The target was Esterase HI_1161 from Flavobacteriales.

Target sequence: MNEQDILQKFNEMSKNTLLETLDIEFTAVGEDFLSGKMPVTPKVHQPFGLLHGGASIVLAETLGSTLSNIILHSDDFVAVGQHVDANHLRPKKEGTIFGHATVVKQGRTSHLIKIEIKDENDKLICYTHLTNAIISKKHV

Starting nanobody, numbered sequentially along the chain: QWQLVESGGGLVQAGGSLRLSCTASGFKGKIFRYGWYRQTAGNEREWVAFIFLNGTMEYADSVKGRFTISRDNAKNTVYLQMNSLKPEDTAVYYCAARISKDFSETHWGQGTPVTVSS

In silico complex, binder last:
Amino acid sequence: MNEQDILQKFNEMSKNTLLETLDIEFTAVGEDFLSGKMPVTPKVHQPFGLLHGGASIVLAETLGSTLSNIILHSDDFVAVGQHVDANHLRPKKEGTIFGHATVVKQGRTSHLIKIEIKDENDKLICYTHLTNAIISKKHV
Amino acid sequence: QWQLVESGGGLVQAGGSLRLSCTASGFKGKIFRYGWYRQTAGNEREWVAFIFLNGTMEYADSVKGRFTISRDNAKNTVYLQMNSLKPEDTAVYYCAARISKDFSETHWGQGTPVTVSS
């Protein structure tokens, strides 16, 4: 399956989920990375009219968890989020944020993923790490 | 070593059109995003457009409906079709690429000047 087919599949799977609610779209994929974007509109603002830090974390966790399951590629196991840390480094009021997830470590029982979220000018908005636990599907 | 080579800049009257091209070569990795930026004297570089691996395109509000980004993957080339040009579009236009091997860094061309006369 080529990259465009993978992206089309995951964007179709986003329907009727939180990803659709926030208008998250996957934009690029490769062997060890996944990229996506999210518009910054009032639906993702915090009460003072700036991008909610939690919305950035939804984008980051979406990218990191999806990437983990792509690289895991297993009928018997699934990657599930265990821990996320985030540093919110720059405000955003409008436009679009762009996330880029890369594999830091692919262990047998856990994955460590780095997610960087940037604006249109490559200014860092949010810097995150996501730890995913690798568990049997029979426990899900 | 990697190169991004822009072409197609020049002088044009307001209301006219130009097509910029940028050919990529020598990159060690897949280019997952091409972009166009522009810069006027004394100002920071301004984002114009992106095109992503999946074909999704994004445009700055100031150029929506007038500019079109496209890519030809077989030629490793990205284009910016600029229609209905205005004097405020006068700038040096830079091609930009992001690759899988160097996720933290944008790669820049040397720039191609565009002048829109009134």

All structures and binding effects described here came from computational prediction, and none was measured.

The first mutant, p.Ser100Thr in the binder's CDR3, was disfavored by the calculation relative to the starting design, which remained the incumbent. Ser100 had rested against target Phe33. Threonine keeps the hydroxyl but adds a methyl group close to the backbone, which may have crowded the aromatic ring. The mutant could not be placed reliably on the target, so this explanation was only an inference.

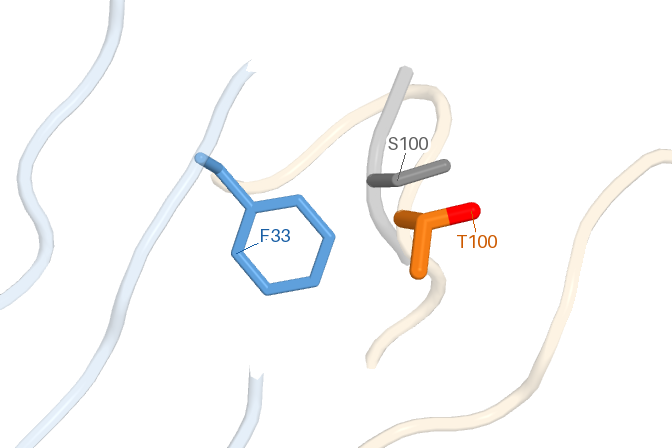
Binder p.Ser100Thr beside target Phe33, with the old side chain in gray, the new one in orange and the target in blue. Only one of the repeated predictions is pictured each time, with dashes for its possible hydrogen bonds; the description keeps to bonds found in a majority of the models.

In CDR2, p.Phe52Leu made the nanobody less likely to bind, by the model. The original ring had lain against Thr27 and Phe98, both on target strands. Leucine is also hydrophobic, but it is smaller and lacks a flat face, so it may have covered this surface less well. Its own contacts were uncertain.

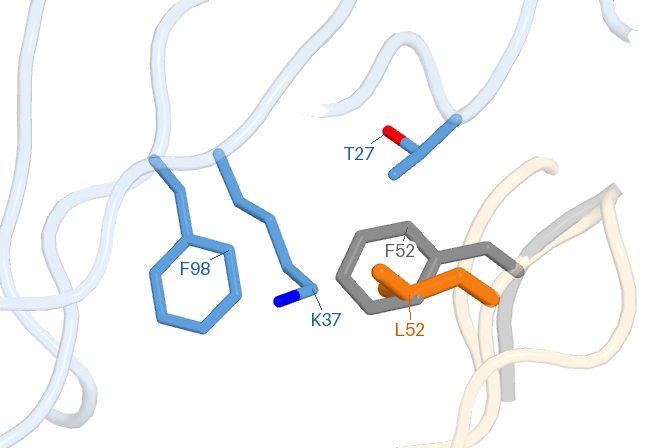
Binder p.Phe52Leu with target Thr27, Lys37 and Phe98.

At the same position, p.Phe52Thr was predicted to be severely damaging. No dependable bound arrangement emerged. A short, partly polar side chain would plausibly have preserved even less of the packing against target Thr27 and Phe98 than leucine did.

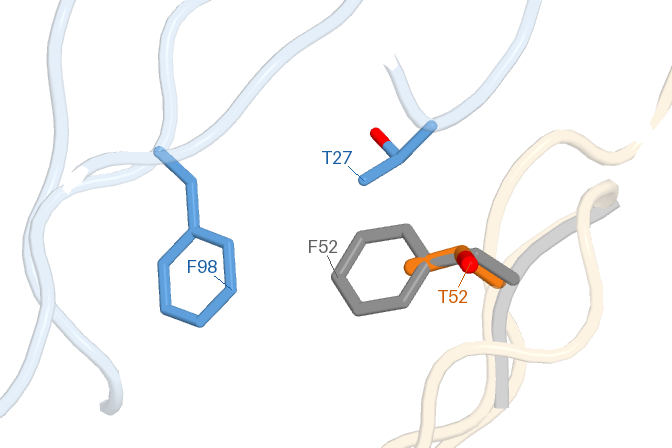
Binder p.Phe52Thr next to target Thr27 and Phe98.

The mutation p.Phe52Val was strongly disfavored by the calculation and also gave no trustworthy complex. Valine resembles threonine in shape but has no hydroxyl, so polarity alone was unlikely to explain the previous result. Taken together, the substitutions suggested that reach and surface area mattered here: phenylalanine did best, leucine came next, and the short, branched residues fell far behind.

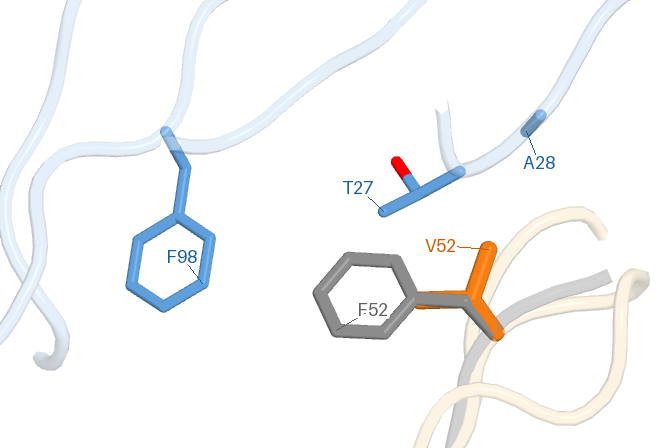
Binder p.Phe52Val, laid onto the earlier design's pose, with target Thr27, Ala28 and Phe98.

Back in CDR3, p.Ser100Ile left the binder much less likely to bind, by the model. Its position on the target was unresolved. Like threonine, isoleucine branches at the first side-chain carbon, but it is larger, and its heavier penalty fitted the idea of limited room beside target Phe33.

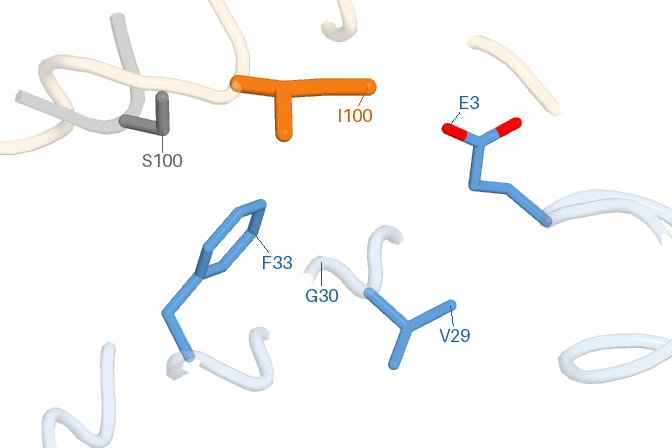
Binder p.Ser100Ile among target Glu3, Val29, Gly30 and Phe33.

Further along CDR3, p.Thr106Ile was predicted to be tolerated, with no clear change, and the incumbent stayed. Thr106 had formed a hydrogen bond with target Asp122, whereas isoleucine simply leaned against that residue. The salt bridge from binder Arg33 to Asp122 also disappeared. Either the new packing compensated, or those polar contacts had contributed little, as can happen when water competes for them.

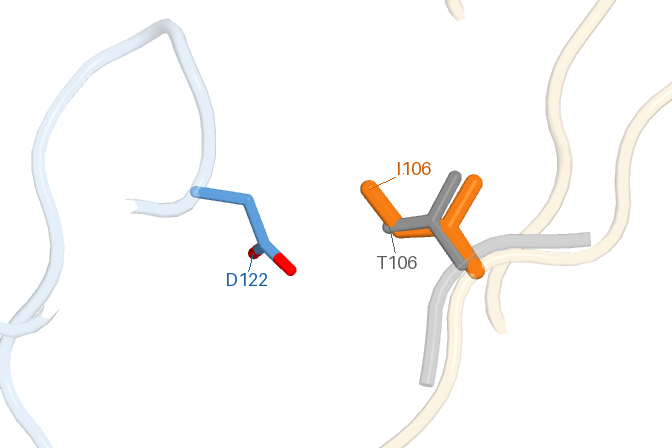
Binder p.Thr106Ile beside target Asp122.

The charge reversal p.Arg98Asp, also in CDR3, was heavily disfavored by the calculation. Arg98 had made a salt bridge with target Asp122 while sitting near the positive charge of target Lys118. Aspartate might have suited the lysine, but it is much shorter than arginine and would repel Asp122. The salt bridge probably outweighed the nearby repulsion, although the mutant's geometry was too uncertain to confirm this.

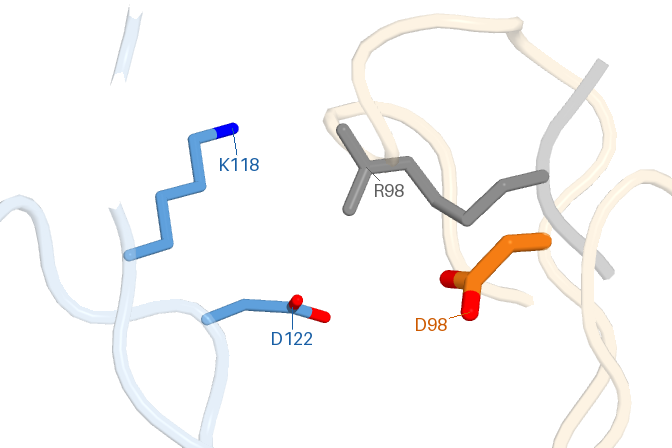
Binder p.Arg98Asp with target Lys118 and Asp122.

With p.Ser104Tyr in CDR3, binding became far less likely, by the model. Ser104 had only grazed target Glu116 and Lys118, and the tyrosine mutant had no well-defined binding mode. The large ring may not have fitted, or it may have disturbed the loop. A residue that makes little contact does not necessarily have free space around it.

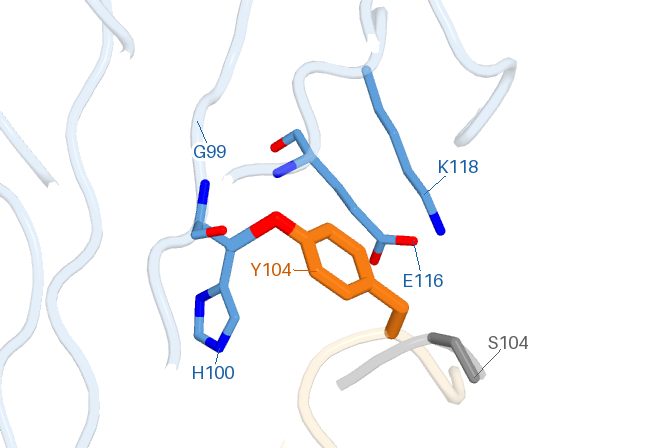
Binder p.Ser104Tyr near target Gly99, His100, Glu116 and Lys118.

Removing that side chain with p.Ser104Gly was neither favored nor disfavored by the calculation, so serine was retained. In place of serine's glancing contacts, the glycine backbone formed a hydrogen bond with target Lys118. The serine hydroxyl therefore seemed dispensable, and the contrast with tyrosine pointed to small size as the useful property.

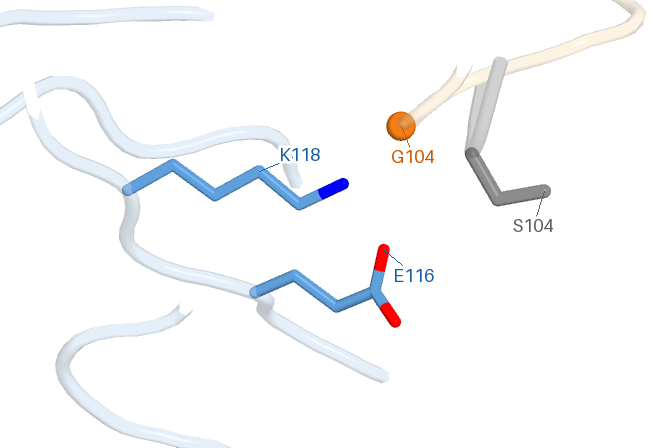
Binder p.Ser104Gly with target Glu116 and Lys118.

The CDR2 mutation p.Asn54Asp was predicted to be highly damaging. Asn54 had nestled against target Leu7 and Thr27, with hydrogen bonds to the side chain of Glu25 and the backbone of Phe26. Its own backbone had also paired with that of Thr27. Aspartate has nearly the same shape, but it replaces a hydrogen-bond donor with a negative charge. Lost bonding and repulsion from Glu25 were the likely causes, though no reliable mutant complex was available to show them.

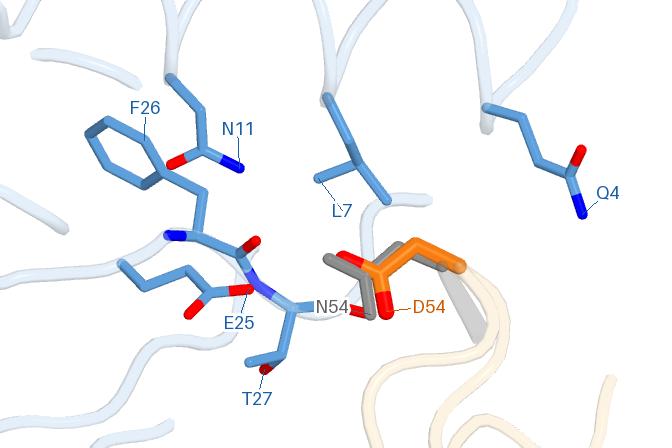
Binder p.Asn54Asp, laid onto the earlier design's pose, with target Gln4, Leu7, Asn11, Glu25, Phe26 and Thr27.

Nearby in CDR2, p.Thr56Asp was about as likely to bind as the incumbent, by the model, and was not adopted. Thr56 had touched target Glu25 and Lys37 and hydrogen-bonded to the glutamate. Aspartate stayed against Lys37 and gained a salt bridge with it, but it also brought negative charge close to Glu25, and binder Asn54 lost its hydrogen bond to that residue. On this patch of mixed charge, the gain and the losses appeared to cancel.

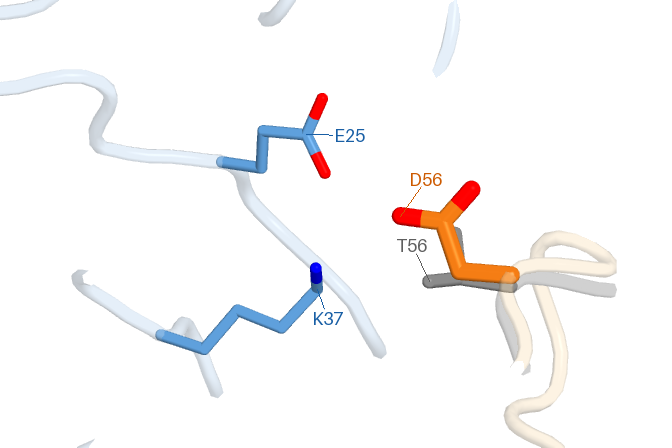
Binder p.Thr56Asp alongside target Glu25 and Lys37.

The CDR3 mutation p.Ser100Ala was predicted to be tolerated without benefit, leaving the incumbent in place. Alanine sat against target Phe33 just as serine had. Since removing the hydroxyl made little difference, while threonine and isoleucine were both penalized, this position seemed to need a small side chain more than a polar one.

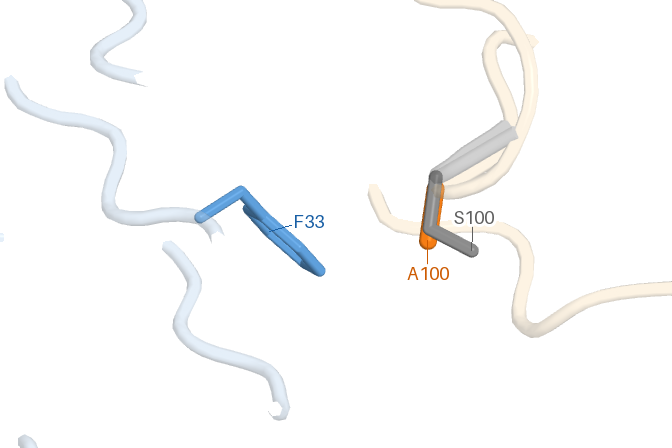
Binder p.Ser100Ala beside target Phe33.

In CDR1, p.Phe32Ile was strongly favored by the calculation, and this mutant became the incumbent. Phe32 had contacted target Ala28, Phe33 and His100. Isoleucine kept Ala28 and Phe33 but no longer reached His100, so the contacts alone did not explain the gain. One possibility was that a more compact hydrophobic side chain let the neighboring loops settle more comfortably onto the target strands.

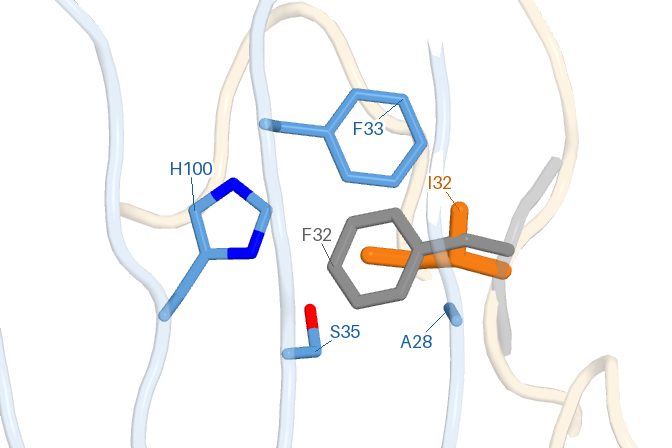
Binder p.Phe32Ile with target Ala28, Phe33, Ser35 and His100.

Made on that new background, p.Ile32Arg was predicted to be very damaging. Arginine still touched target Phe33 and formed a salt bridge with Glu3 on a target helix, but it gave up isoleucine's contact with Ala28. The new ion pair apparently could not repay the cost of putting a long, flexible, charged side chain on a nonpolar patch.

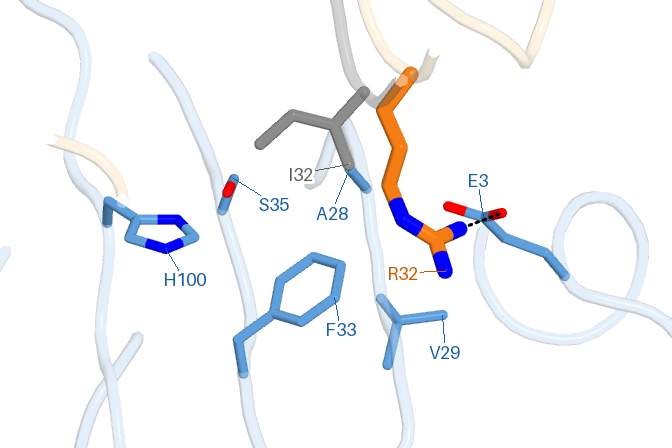
Binder p.Ile32Arg among target Glu3, Ala28, Val29, Phe33, Ser35 and His100.

The p.Ile32Gln mutant was much less likely to bind, by the model, so Ile32 stayed. Glutamine met the same target residues as isoleucine, Ala28 and Phe33, so a change of partners could not account for the result. Chemistry offered a plausible reason: an amide pressed against nonpolar groups sheds water without gaining replacement hydrogen bonds.

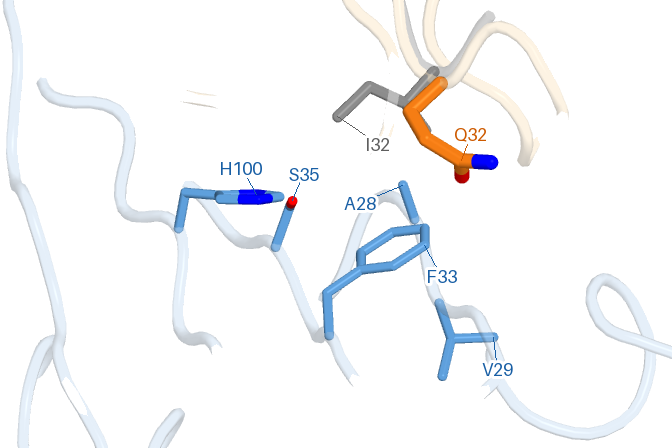
Binder p.Ile32Gln with target Ala28, Val29, Phe33, Ser35 and His100.

In CDR2, p.Leu53Gln was predicted to be advantageous and was carried forward with Ile32. In the preceding incumbent, Leu53 had lain against target Ala28, while its backbone hydrogen-bonded to target Gln4 and to the backbone of Thr27. Glutamine kept the Ala28 and Gln4 contacts, lost the Thr27 bond and gained a hydrogen bond to the backbone of target Val29. Unlike the glutamine at position 32, this one found a polar partner, which may explain their opposite outcomes.

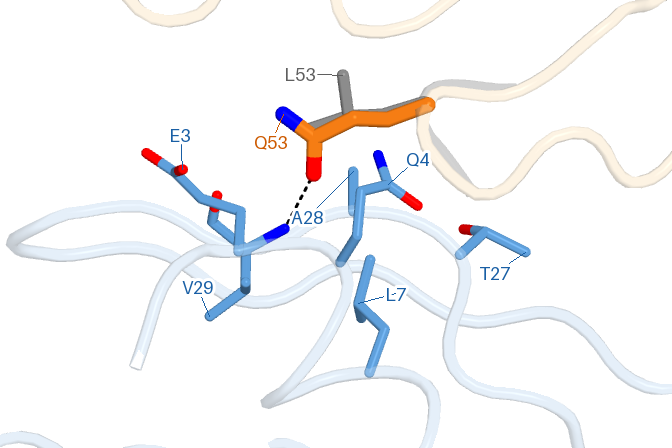
Binder p.Leu53Gln near target Glu3, Gln4, Leu7, Thr27, Ala28 and Val29.

The CDR3 mutation p.Thr106Leu was favored by the calculation and joined Ile32 and Gln53 in the incumbent. Leucine exchanged threonine's hydrogen bond to target Asp122 for packing against it, and binder Arg33 lost its salt bridge there, much as with isoleucine. This time, however, binder Phe103 also gained contact with target Glu116 and Lys118, suggesting that the loop had seated better. Isoleucine had been tested on a different background, so the difference could not be assigned to side-chain shape alone.

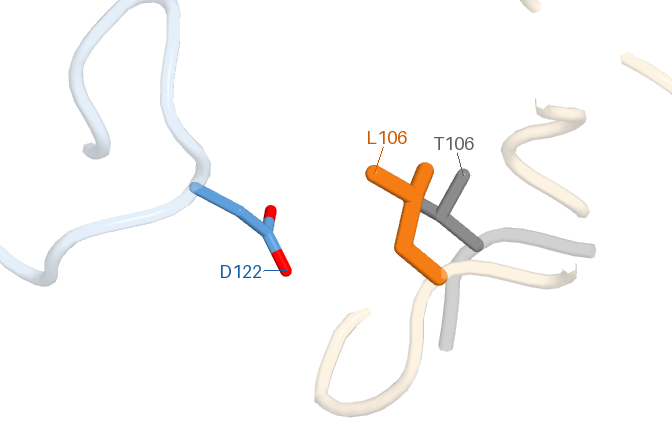
Binder p.Thr106Leu beside target Asp122.

The best design overall combined p.Phe32Ile, p.Leu53Gln and p.Thr106Leu. It was far more likely to bind than the starting nanobody, by the model, and its interface was predicted with confidence.

Final sequence: QWQLVESGGGLVQAGGSLRLSCTASGFKGKIIRYGWYRQTAGNEREWVAFIFQNGTMEYADSVKGRFTISRDNAKNTVYLQMNSLKPEDTAVYYCAARISKDFSELHWGQGTPVTVSS

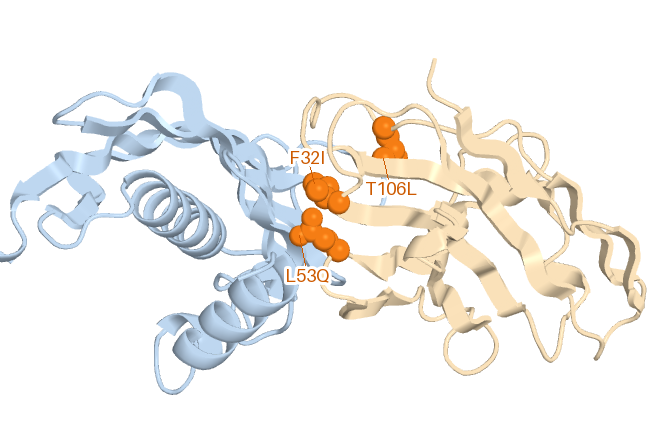
The whole final complex, with the target in pale blue, the binder in pale orange and the side chains that differ from the start as orange spheres.

Against this target, the predictions favored hydrophobic side chains sized to the strand surface. Binder position 32 did best with a compact nonpolar residue, isoleucine, against target Ala28 and Phe33, whereas position 52 did best with an aromatic ring across target Thr27 and Phe98. Binder positions 100 and 104 called for small residues: serine or alanine at the former, serine or glycine at the latter.

Polar residues were favored where they had specific partners: binder Gln53 with the backbone of target Val29, binder Asn54 with target Glu25 and the adjoining backbone, and binder Arg98 with target Asp122. Leucine at binder position 106 suited the same aspartate, while position 56 accepted threonine or aspartate. Binder Lys30, Tyr37, Trp47, Phe50, Glu58 and Phe103 also contacted the target in the final model, but their preferences were not tested.

The predictions argued against bulk at binder positions 100 and 104, smaller nonaromatic residues at 52, aspartate at 54 or 98, and phenylalanine, arginine or glutamine in place of isoleucine at 32.